# Single and Paired Replacements in a 91-Residue Minibinder Against Cysteine Dioxygenase

The target was cysteine dioxygenase from Thermoactinomycetaceae.

Target sequence: MDFLQCVHHVLAKLTQPTLRELKEAISSIGCTRERILPHLTHADILPYGRNVIFRSDVMEAIVIHIPGKQETPVHDHGNSIGCAYVVEGSLINQLYVLDKENQLFCYEQNRFLKGDFFYAVKGQIHKMCNPSEERLITFHVYSPPLTAMRTYR

Starting binder sequence: SGKELIDELIKEYAEQFDKSPLLIPLKKWVESEGEDAEIYAKAAISIVKAVVLKIAKEKGLDEEEIKRALMEYFSGDEGLERARKIIEEAQ

Predicted complex (target, then binder):
């Protein structure tokens, strides 16, 4: 089955998925490097590539390509939950809360490598950093689709 | 007691930080079952640990004593009840 057909087959069946079900969906698709590479996009307006390859009323799937030493802004996912998978490279995920003066406080930092999953719980504020000179490729699913992301300083 | 000290530090947390990023995963924890509940609990606990340790350091408290108290604070059924109490007191 073609990769995009597999993505559609697995994700179109979901209704109000839980975090566990999002992880299981990614696992069922089989996000190997070879299958993902044709779907990479490059930095342009953003300092990283971002390609939405599936969207329905329930969810969306996104391929992320972060060049060496680059990072996302600190952002949230609105009302969405998510799960991500590291296809290639290494990632530092930094999690934040805001103090009463709206200043960011980093409360957790985790390293993820090829083959790892990590969650975006509802309300999470985070930044993804590529600590190496090599590219970082990740595959993300979010439910509901991302519509109201906020960025922080 | 250690747990009473954590209670006091959580009250100080609520005065210094926006509560929403903690309250969301706490509520999801108590509402969820299975693996999802574990994921939300871990998220909430991580926030509380980091913020409480930050406050303890600012107050000159023994950080290792606080870490040990935090390990037990959210454990088991009693830990879930403490999560519910935090949610109730924030409303």

All structures and outcomes described here were computed, with each effect judged from the modelled binding interface; none was measured.

## E35V + D36F

Where E35V + D36F was made in the starting sequence, this binder's predicted affinity slipped sharply. Both positions lie on the binder's helix 3. E35 had rested against the target's R20 and hydrogen-bonded to its Y119, while D36 had hydrogen-bonded to the backbone of the target's L19 and R20. V35 kept no steady contact, and F36 lay against L19, R20 and Y119 without those hydrogen bonds. The likely reason is the loss of two acidic side chains beside a basic residue, though the pair does not show which mattered more. The starting sequence remained the parent sequence.

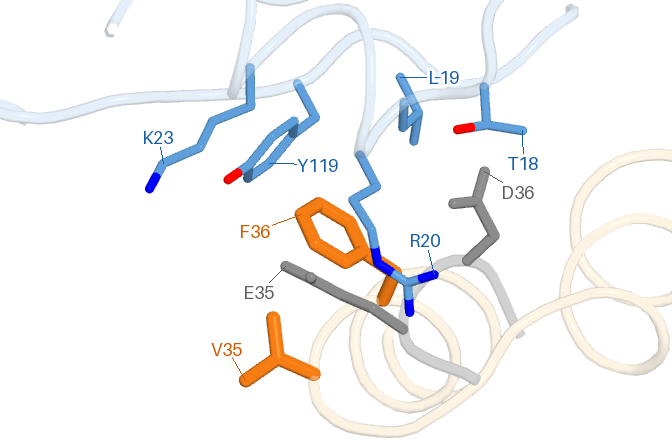
Close-up of E35V and D36F, with the old side chains in gray, the new ones in orange and the target's T18, L19, R20, K23 and Y119 in blue. Throughout, dashed lines are the polar contacts of just the one model drawn; the description keeps to bonds found in a majority of the models.

## E15I + A50I

E15I + A50I likely disfavored complex formation, by a plain margin in the prediction. E15, on helix 1, had only marginal contact with the target's K100, and I15 did no better. On helix 3, A50 sat against the target's F105 and Y107, and I50 met the same two aromatics. No contact was lost, so the contacts do not explain the decline; the added bulk of isoleucine at position 50 is one possible cause. The parent sequence was unchanged.

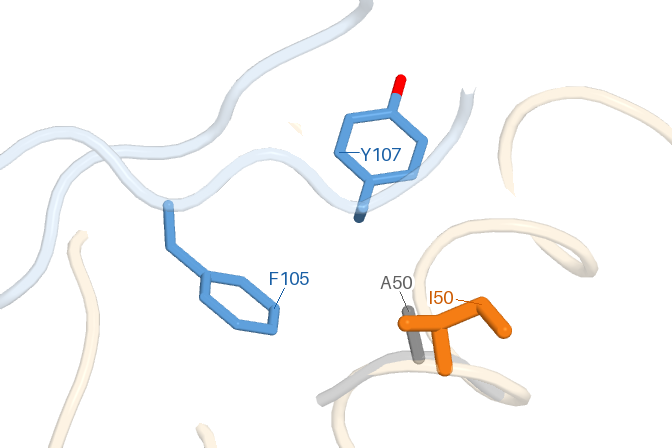
Close-up of A50I, with the target's F105 and Y107.

## E15K + E35D

Here is the call for E15K + E35D: predicted binding was up, by a plain margin. K15 still had only marginal contact with the target's K100. D35 stayed against the target's R20 but gave up the hydrogen bond that E35 had made to Y119, and A50 no longer touched F105. The improvement therefore came despite fewer listed contacts. D35 did keep a negative charge near R20, which may have helped to preserve that site, but the gain cannot be assigned to either replacement. Both were carried forward in the new parent sequence.

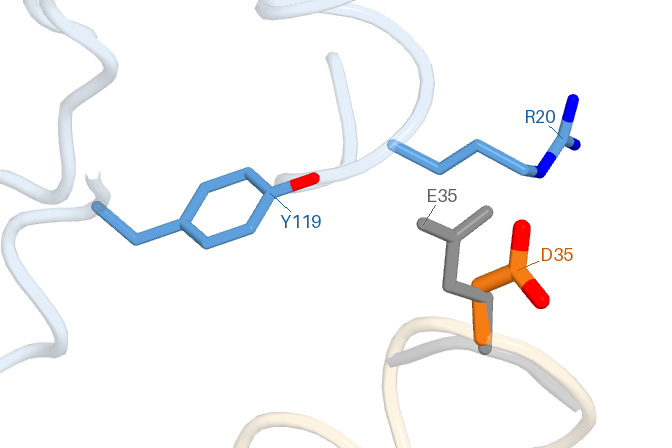
Close-up of E35D, with the target's R20 and Y119.

## D36Q + Y40L

The D36Q + Y40L variant's affinity for the target was estimated to be far lower than that of the parent sequence. D36 had hydrogen-bonded to the target's T18 and to the backbone of L19 and R20; Q36 retained only a hydrogen bond to the backbone of L19. One turn along helix 3, Y40 had contacted L19 and V121, whereas L40 reached only V121. Elsewhere, F17 left the target's F105 and the D18 backbone lost its hydrogen bond with that of L98. Glutamine lacks aspartate's charge, and leucine lacks tyrosine's ring and hydroxyl, so either change could have contributed. Neither was kept.

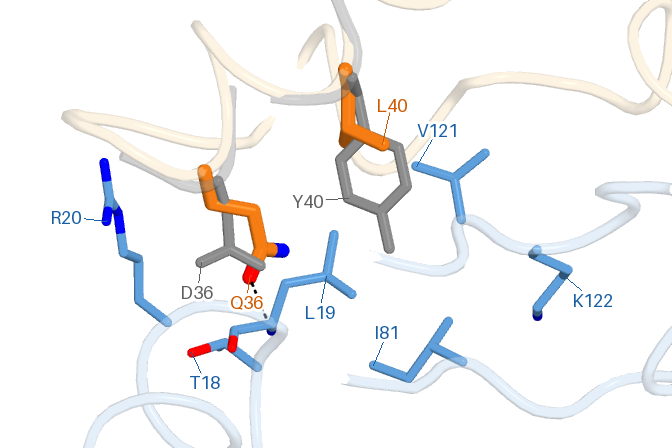
Close-up of D36Q and Y40L, with the target's T18, L19, R20, I81, V121 and K122.

## E4D

In our computational screen, E4D was predicted to leave binding essentially unchanged. Position 4, on helix 1, had no steady contact with the target as glutamate and none as aspartate. The replacement also preserved the negative charge, so a neutral result fits a conservative change away from the interface. The parent sequence was retained.

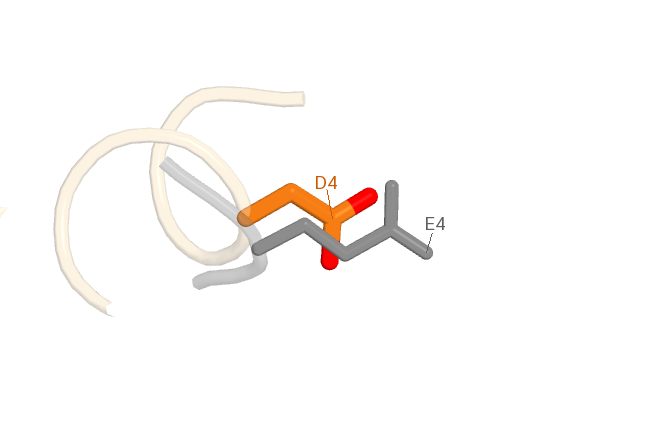
Close-up of E4D, where no target residue is close enough to be drawn.

## Q16N

It seems that Q16N, when placed in the parent sequence, was inconsequential for predicted binding. Q16, on helix 1, met the target's K100 through a hydrogen bond between the two backbones, and N16 made the same one. Because the side chain takes no part in that bond, shortening it probably cost little. The replacement was not carried forward.

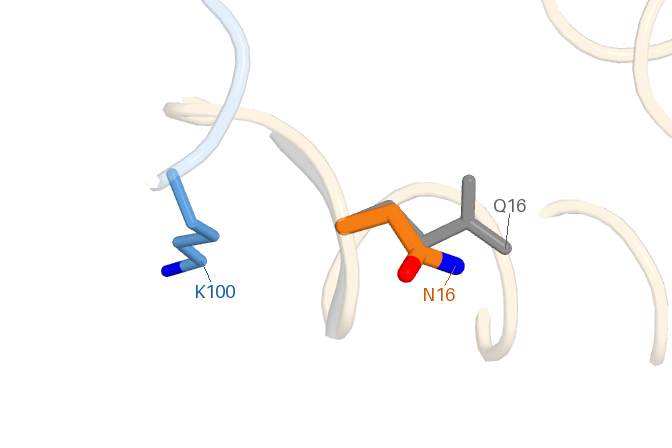
Close-up of Q16N, with the target's K100.

## F17E

Where F17E was made, this binder's modelled affinity fell steeply. F17, in the loop after helix 1, had rested against the target's V97, L98, D99 and F105. E17 had no steady contact, and the neighboring backbone hydrogen bonds from Q16 to K100 and from D18 to L98 disappeared. Y40 gained a hydrogen bond to the backbone of the target's K122, but this did not compensate. A charged side chain is a poor substitute for an aromatic one at a largely hydrophobic site, and the target's D99 would probably repel it. F17 stayed in the parent sequence.

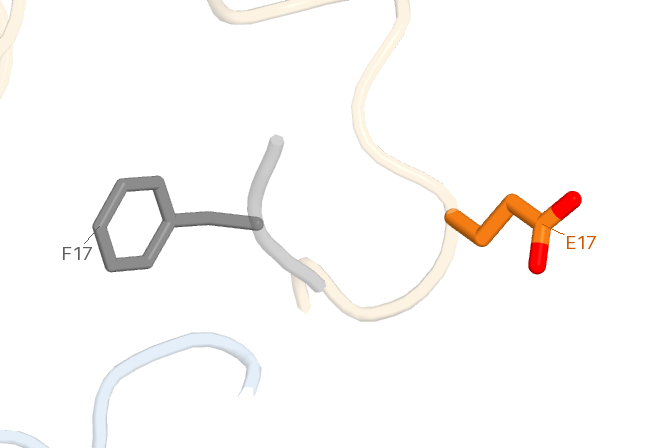
Close-up of F17E, with the old binder laid onto the new pose and no target residue close enough to be drawn.

## Q16L + I39M

Q16L + I39M likely disfavored complex formation, a plain decline in the prediction. L16 kept the backbone hydrogen bond with the target's K100. On helix 3, M39 touched the same target residues as I39, namely L19 and Y119. The changes lay nearby: the D18 backbone lost its hydrogen bond with L98, and A43 lost its contact with V121, while A50 regained F105. Those losses may account for the result, but the pair does not reveal which replacement caused them. The parent sequence stood.

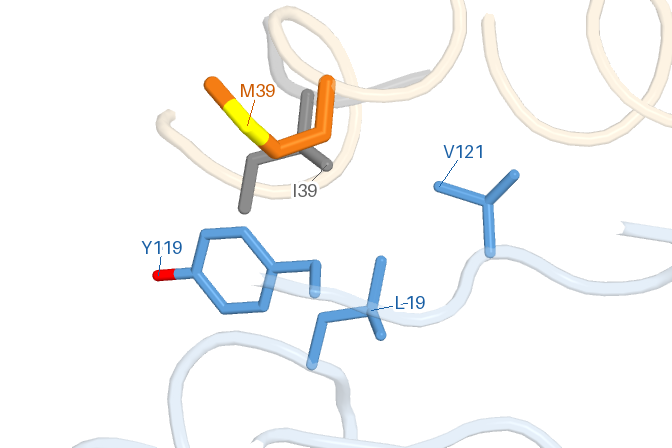
Close-up of I39M, with the target's L19, Y119 and V121.

## A43G + I47V

Here is the call for A43G + I47V: predicted binding was down, and by a large margin. Both positions are on helix 3. A43 had rested against the target's V121, a contact G43 lost. V47 still met V97 and Y107, as I47 had. A new salt bridge between the binder's E38 and the target's R20 did not offset the damage. Both replacements removed hydrophobic bulk, and glycine also tends to loosen helices, so a weaker helix 3 surface is a reasonable inference. Their separate effects remain unknown, and neither was adopted.

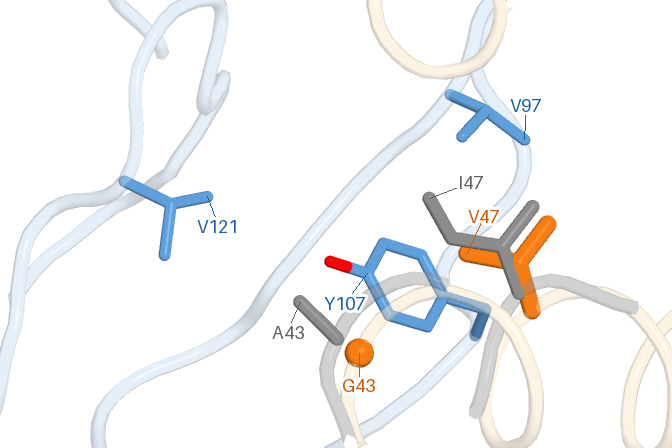
Close-up of A43G and I47V, with the target's V97, Y107 and V121.

## D18E

The D18E variant's affinity for the target was estimated to be far lower than that of the parent sequence. D18, in the loop after helix 1, had paired backbone to backbone with the target's L98. E18 had no steady contact, F17 moved off V97 and F105, and P21 moved off V97. The charge was unchanged, so the longer side chain probably did not suit this tight part of the interface. D18 was retained.

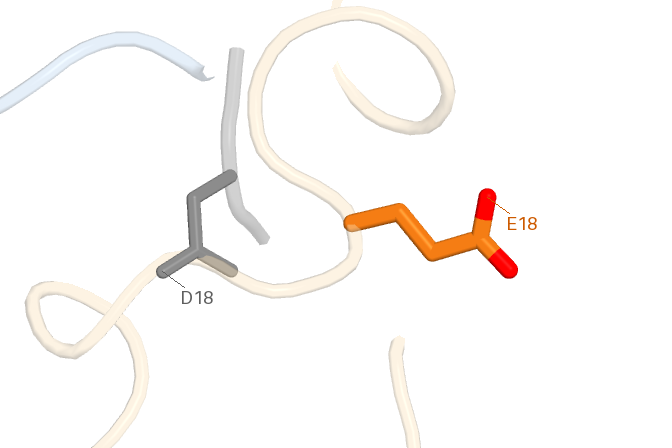
Close-up of D18E, with the old binder laid onto the new pose and no target residue close enough to be drawn.

## K15R + K54I

In our computational screen, K15R + K54I was predicted to weaken binding greatly. R15, like K15, had only slight contact with the target's K100. At the far end of helix 3, I54 still touched F105, as K54 had, but S46 lost Y107 and V51 lost F105. K54I removed a positive charge, whereas K15R kept one. That makes position 54 the likelier source, although the pair does not prove it. Neither replacement was kept.

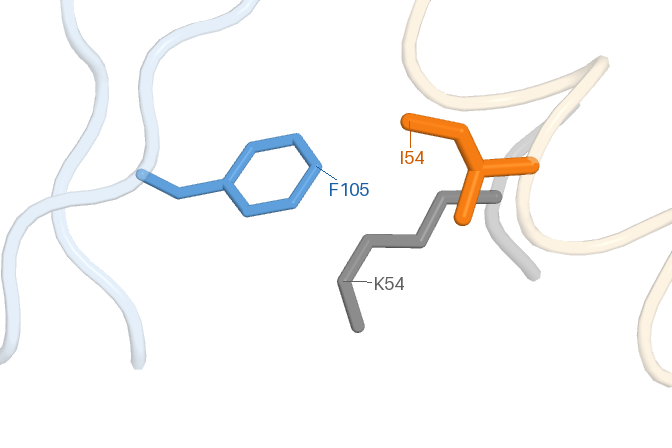
Close-up of K54I, with the target's F105.

## Q16N + Y40F

It seems that Q16N + Y40F, when placed in the parent sequence, was strongly unfavorable to predicted binding. N16 kept its backbone hydrogen bond with the target's K100, and F40 met L19 and V121 just as Y40 had. Since Q16N alone had been neutral, the decline points to Y40F. Phenylalanine differs from tyrosine only by lacking the hydroxyl, so that polar group was probably important, even though the parent's contacts showed no hydrogen bond from it. Y40 remained.

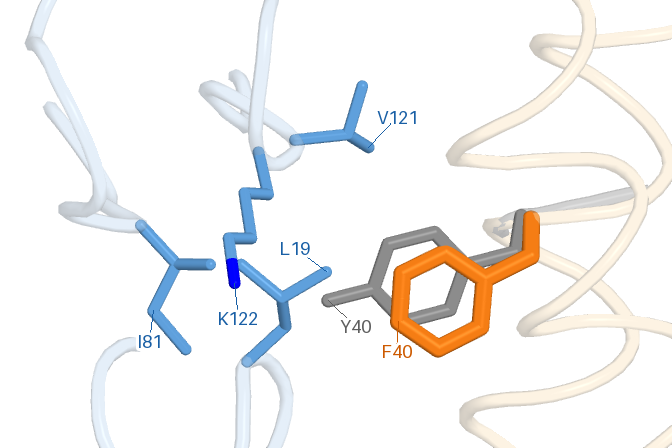
Close-up of Y40F, with the target's L19, I81, V121 and K122.

## P25I + K28D

Where P25I + K28D was made, this binder's predicted affinity climbed, by a plain margin. Both positions are on helix 2. P25 had no steady contact, while I25 rested against the target's V121. K28 had lain at the edge of the target's K122, like charge near like charge; D28 formed a salt bridge with it. A new hydrophobic contact and a reversed charge both suit this site, but their shares cannot be separated. Both replacements were carried forward in the new parent sequence.

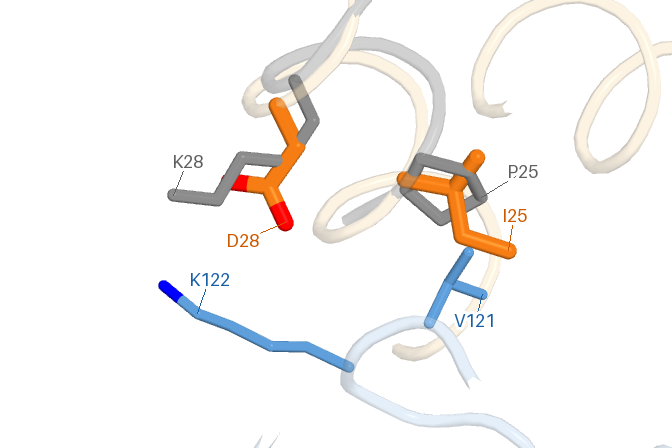
Close-up of P25I and K28D, with the target's V121 and K122.

## Q16Y + S46R

Q16Y + S46R likely left complex formation unaffected, according to the prediction. Y16 kept the backbone hydrogen bond with the target's K100. On helix 3, S46 had touched Y107 and hydrogen-bonded to E108; R46 gave up Y107 but formed a salt bridge with E108. Exchanging one favorable interaction for another may explain the balance. The parent sequence was unchanged.

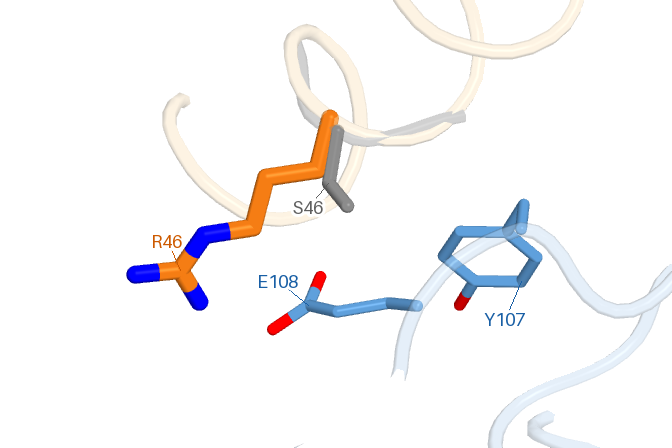
Close-up of S46R, with the target's Y107 and E108.

## A14S + A50L

Here is the call for A14S + A50L: predicted binding was down, by a plain margin. S14, at the end of helix 1, kept the backbone hydrogen bond to the target's K100 that A14 had made. L50 still met Y107 and added E108. More contact did not mean a better prediction. Leucine's extra bulk may have been unwelcome at position 50, though A14S was not tested separately. Neither replacement was kept.

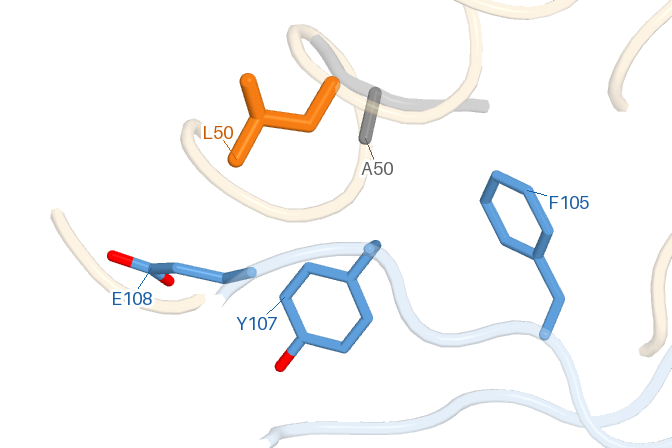
Close-up of A50L, with the target's F105, Y107 and E108.

## I39L + S46H

The I39L + S46H variant's affinity for the target was estimated to be plainly lower than that of the parent sequence. L39 kept I39's contacts with L19 and Y119. H46 kept the hydrogen bond to E108 but lost Y107. Nearby, D35 moved off R20 and D36 moved off L19. Weaker contact around the acidic pair may explain the decline, with the responsible replacement unresolved. The parent sequence was retained.

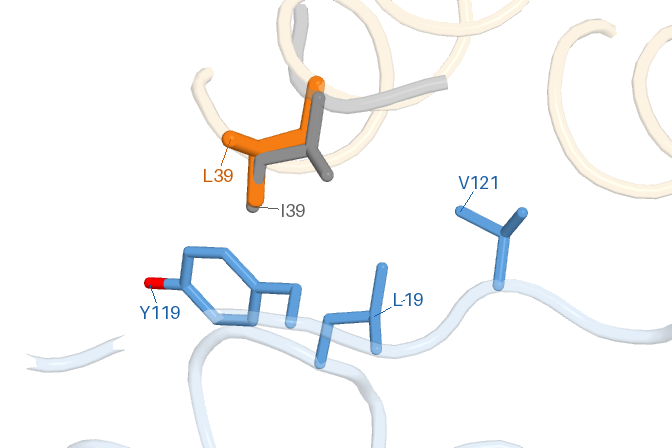
Close-up of I39L, with the target's L19, Y119 and V121.

## E81L

In our computational screen, E81L was predicted to strengthen binding, by a plain margin. Position 81, on helix 5, had no steady contact with the target before or after. D18 gained contact with the side of L98, but the A14 backbone hydrogen bond to K100 and the D28 salt bridge with K122 were lost. These contacts do not explain the gain. L81 was carried forward.

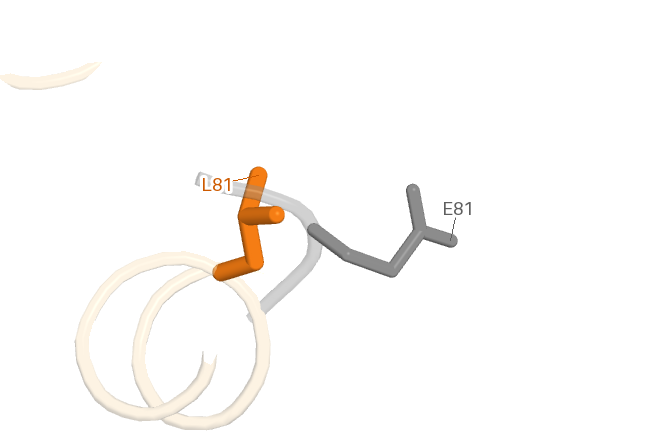
Close-up of E81L, where no target residue is close enough to be drawn.

## The Final Sequence

The best design combined E15K, E35D, P25I, K28D and E81L, and its predicted binding was far better than that of the starting sequence.

Final binder sequence: SGKELIDELIKEYAKQFDKSPLLIILKDWVESEGDDAEIYAKAAISIVKAVVLKIAKEKGLDEEEIKRALMEYFSGDEGLLRARKIIEEAQ

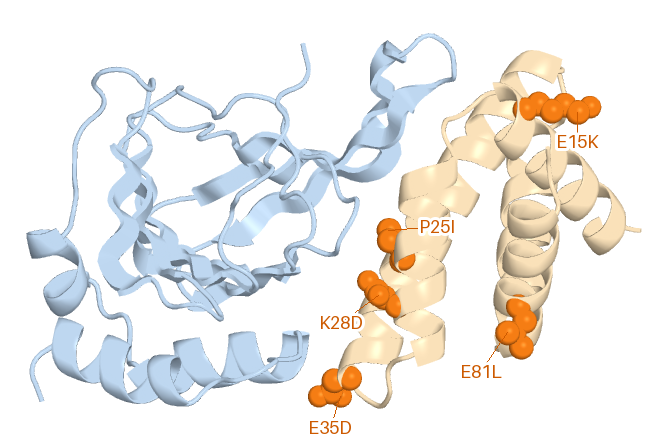
The whole final complex, with the target in pale blue, the binder in pale orange and the side chains that differ from the start as orange spheres.

## What This Target Wants From a Binder

The predictions favor a binder that presents helix 3 as its main surface, supported by helix 2 and the loop after helix 1.

In that loop, position 17 calls for an aromatic side chain against the target's V97, D99 and F105; glutamate was strongly disfavored. Position 18 calls for aspartate, since even glutamate was costly. All five designs that lost the backbone pairing between D18 and the target's L98 were predicted to be worse. Position 16 is tolerant, because its backbone makes the contact.

On helix 3, acidic side chains at 35 and 36 suit the area around the target's R20. Aspartate at 36 is the safer choice, although both of its replacements were tested in pairs. Tyrosine is favored at 40, where losing only the hydroxyl appeared costly. Keeping isoleucine at 39 and 47 and alanine at 43 is prudent, but no design isolated those positions. Alanine is also preferred at 50, with the same caution: both larger side chains there came in weaker designs. Position 46 can be serine, or possibly arginine, near the target's E108. Lysine at 54 is best left alone, as its only replacement came in a much weaker pair.

On helix 2, isoleucine at 25 and aspartate at 28 were favorable together, facing the target's V121 and K122. The salt bridge from D28 was absent from the final model, so it should not be counted on. The benefit of leucine at 81 was predicted without a contact to explain it, and is best treated as an observation and not a rule.

Above all, the predictions advise against putting charge in place of the loop aromatic, trimming the tyrosine, or judging a replacement by its number of contacts alone.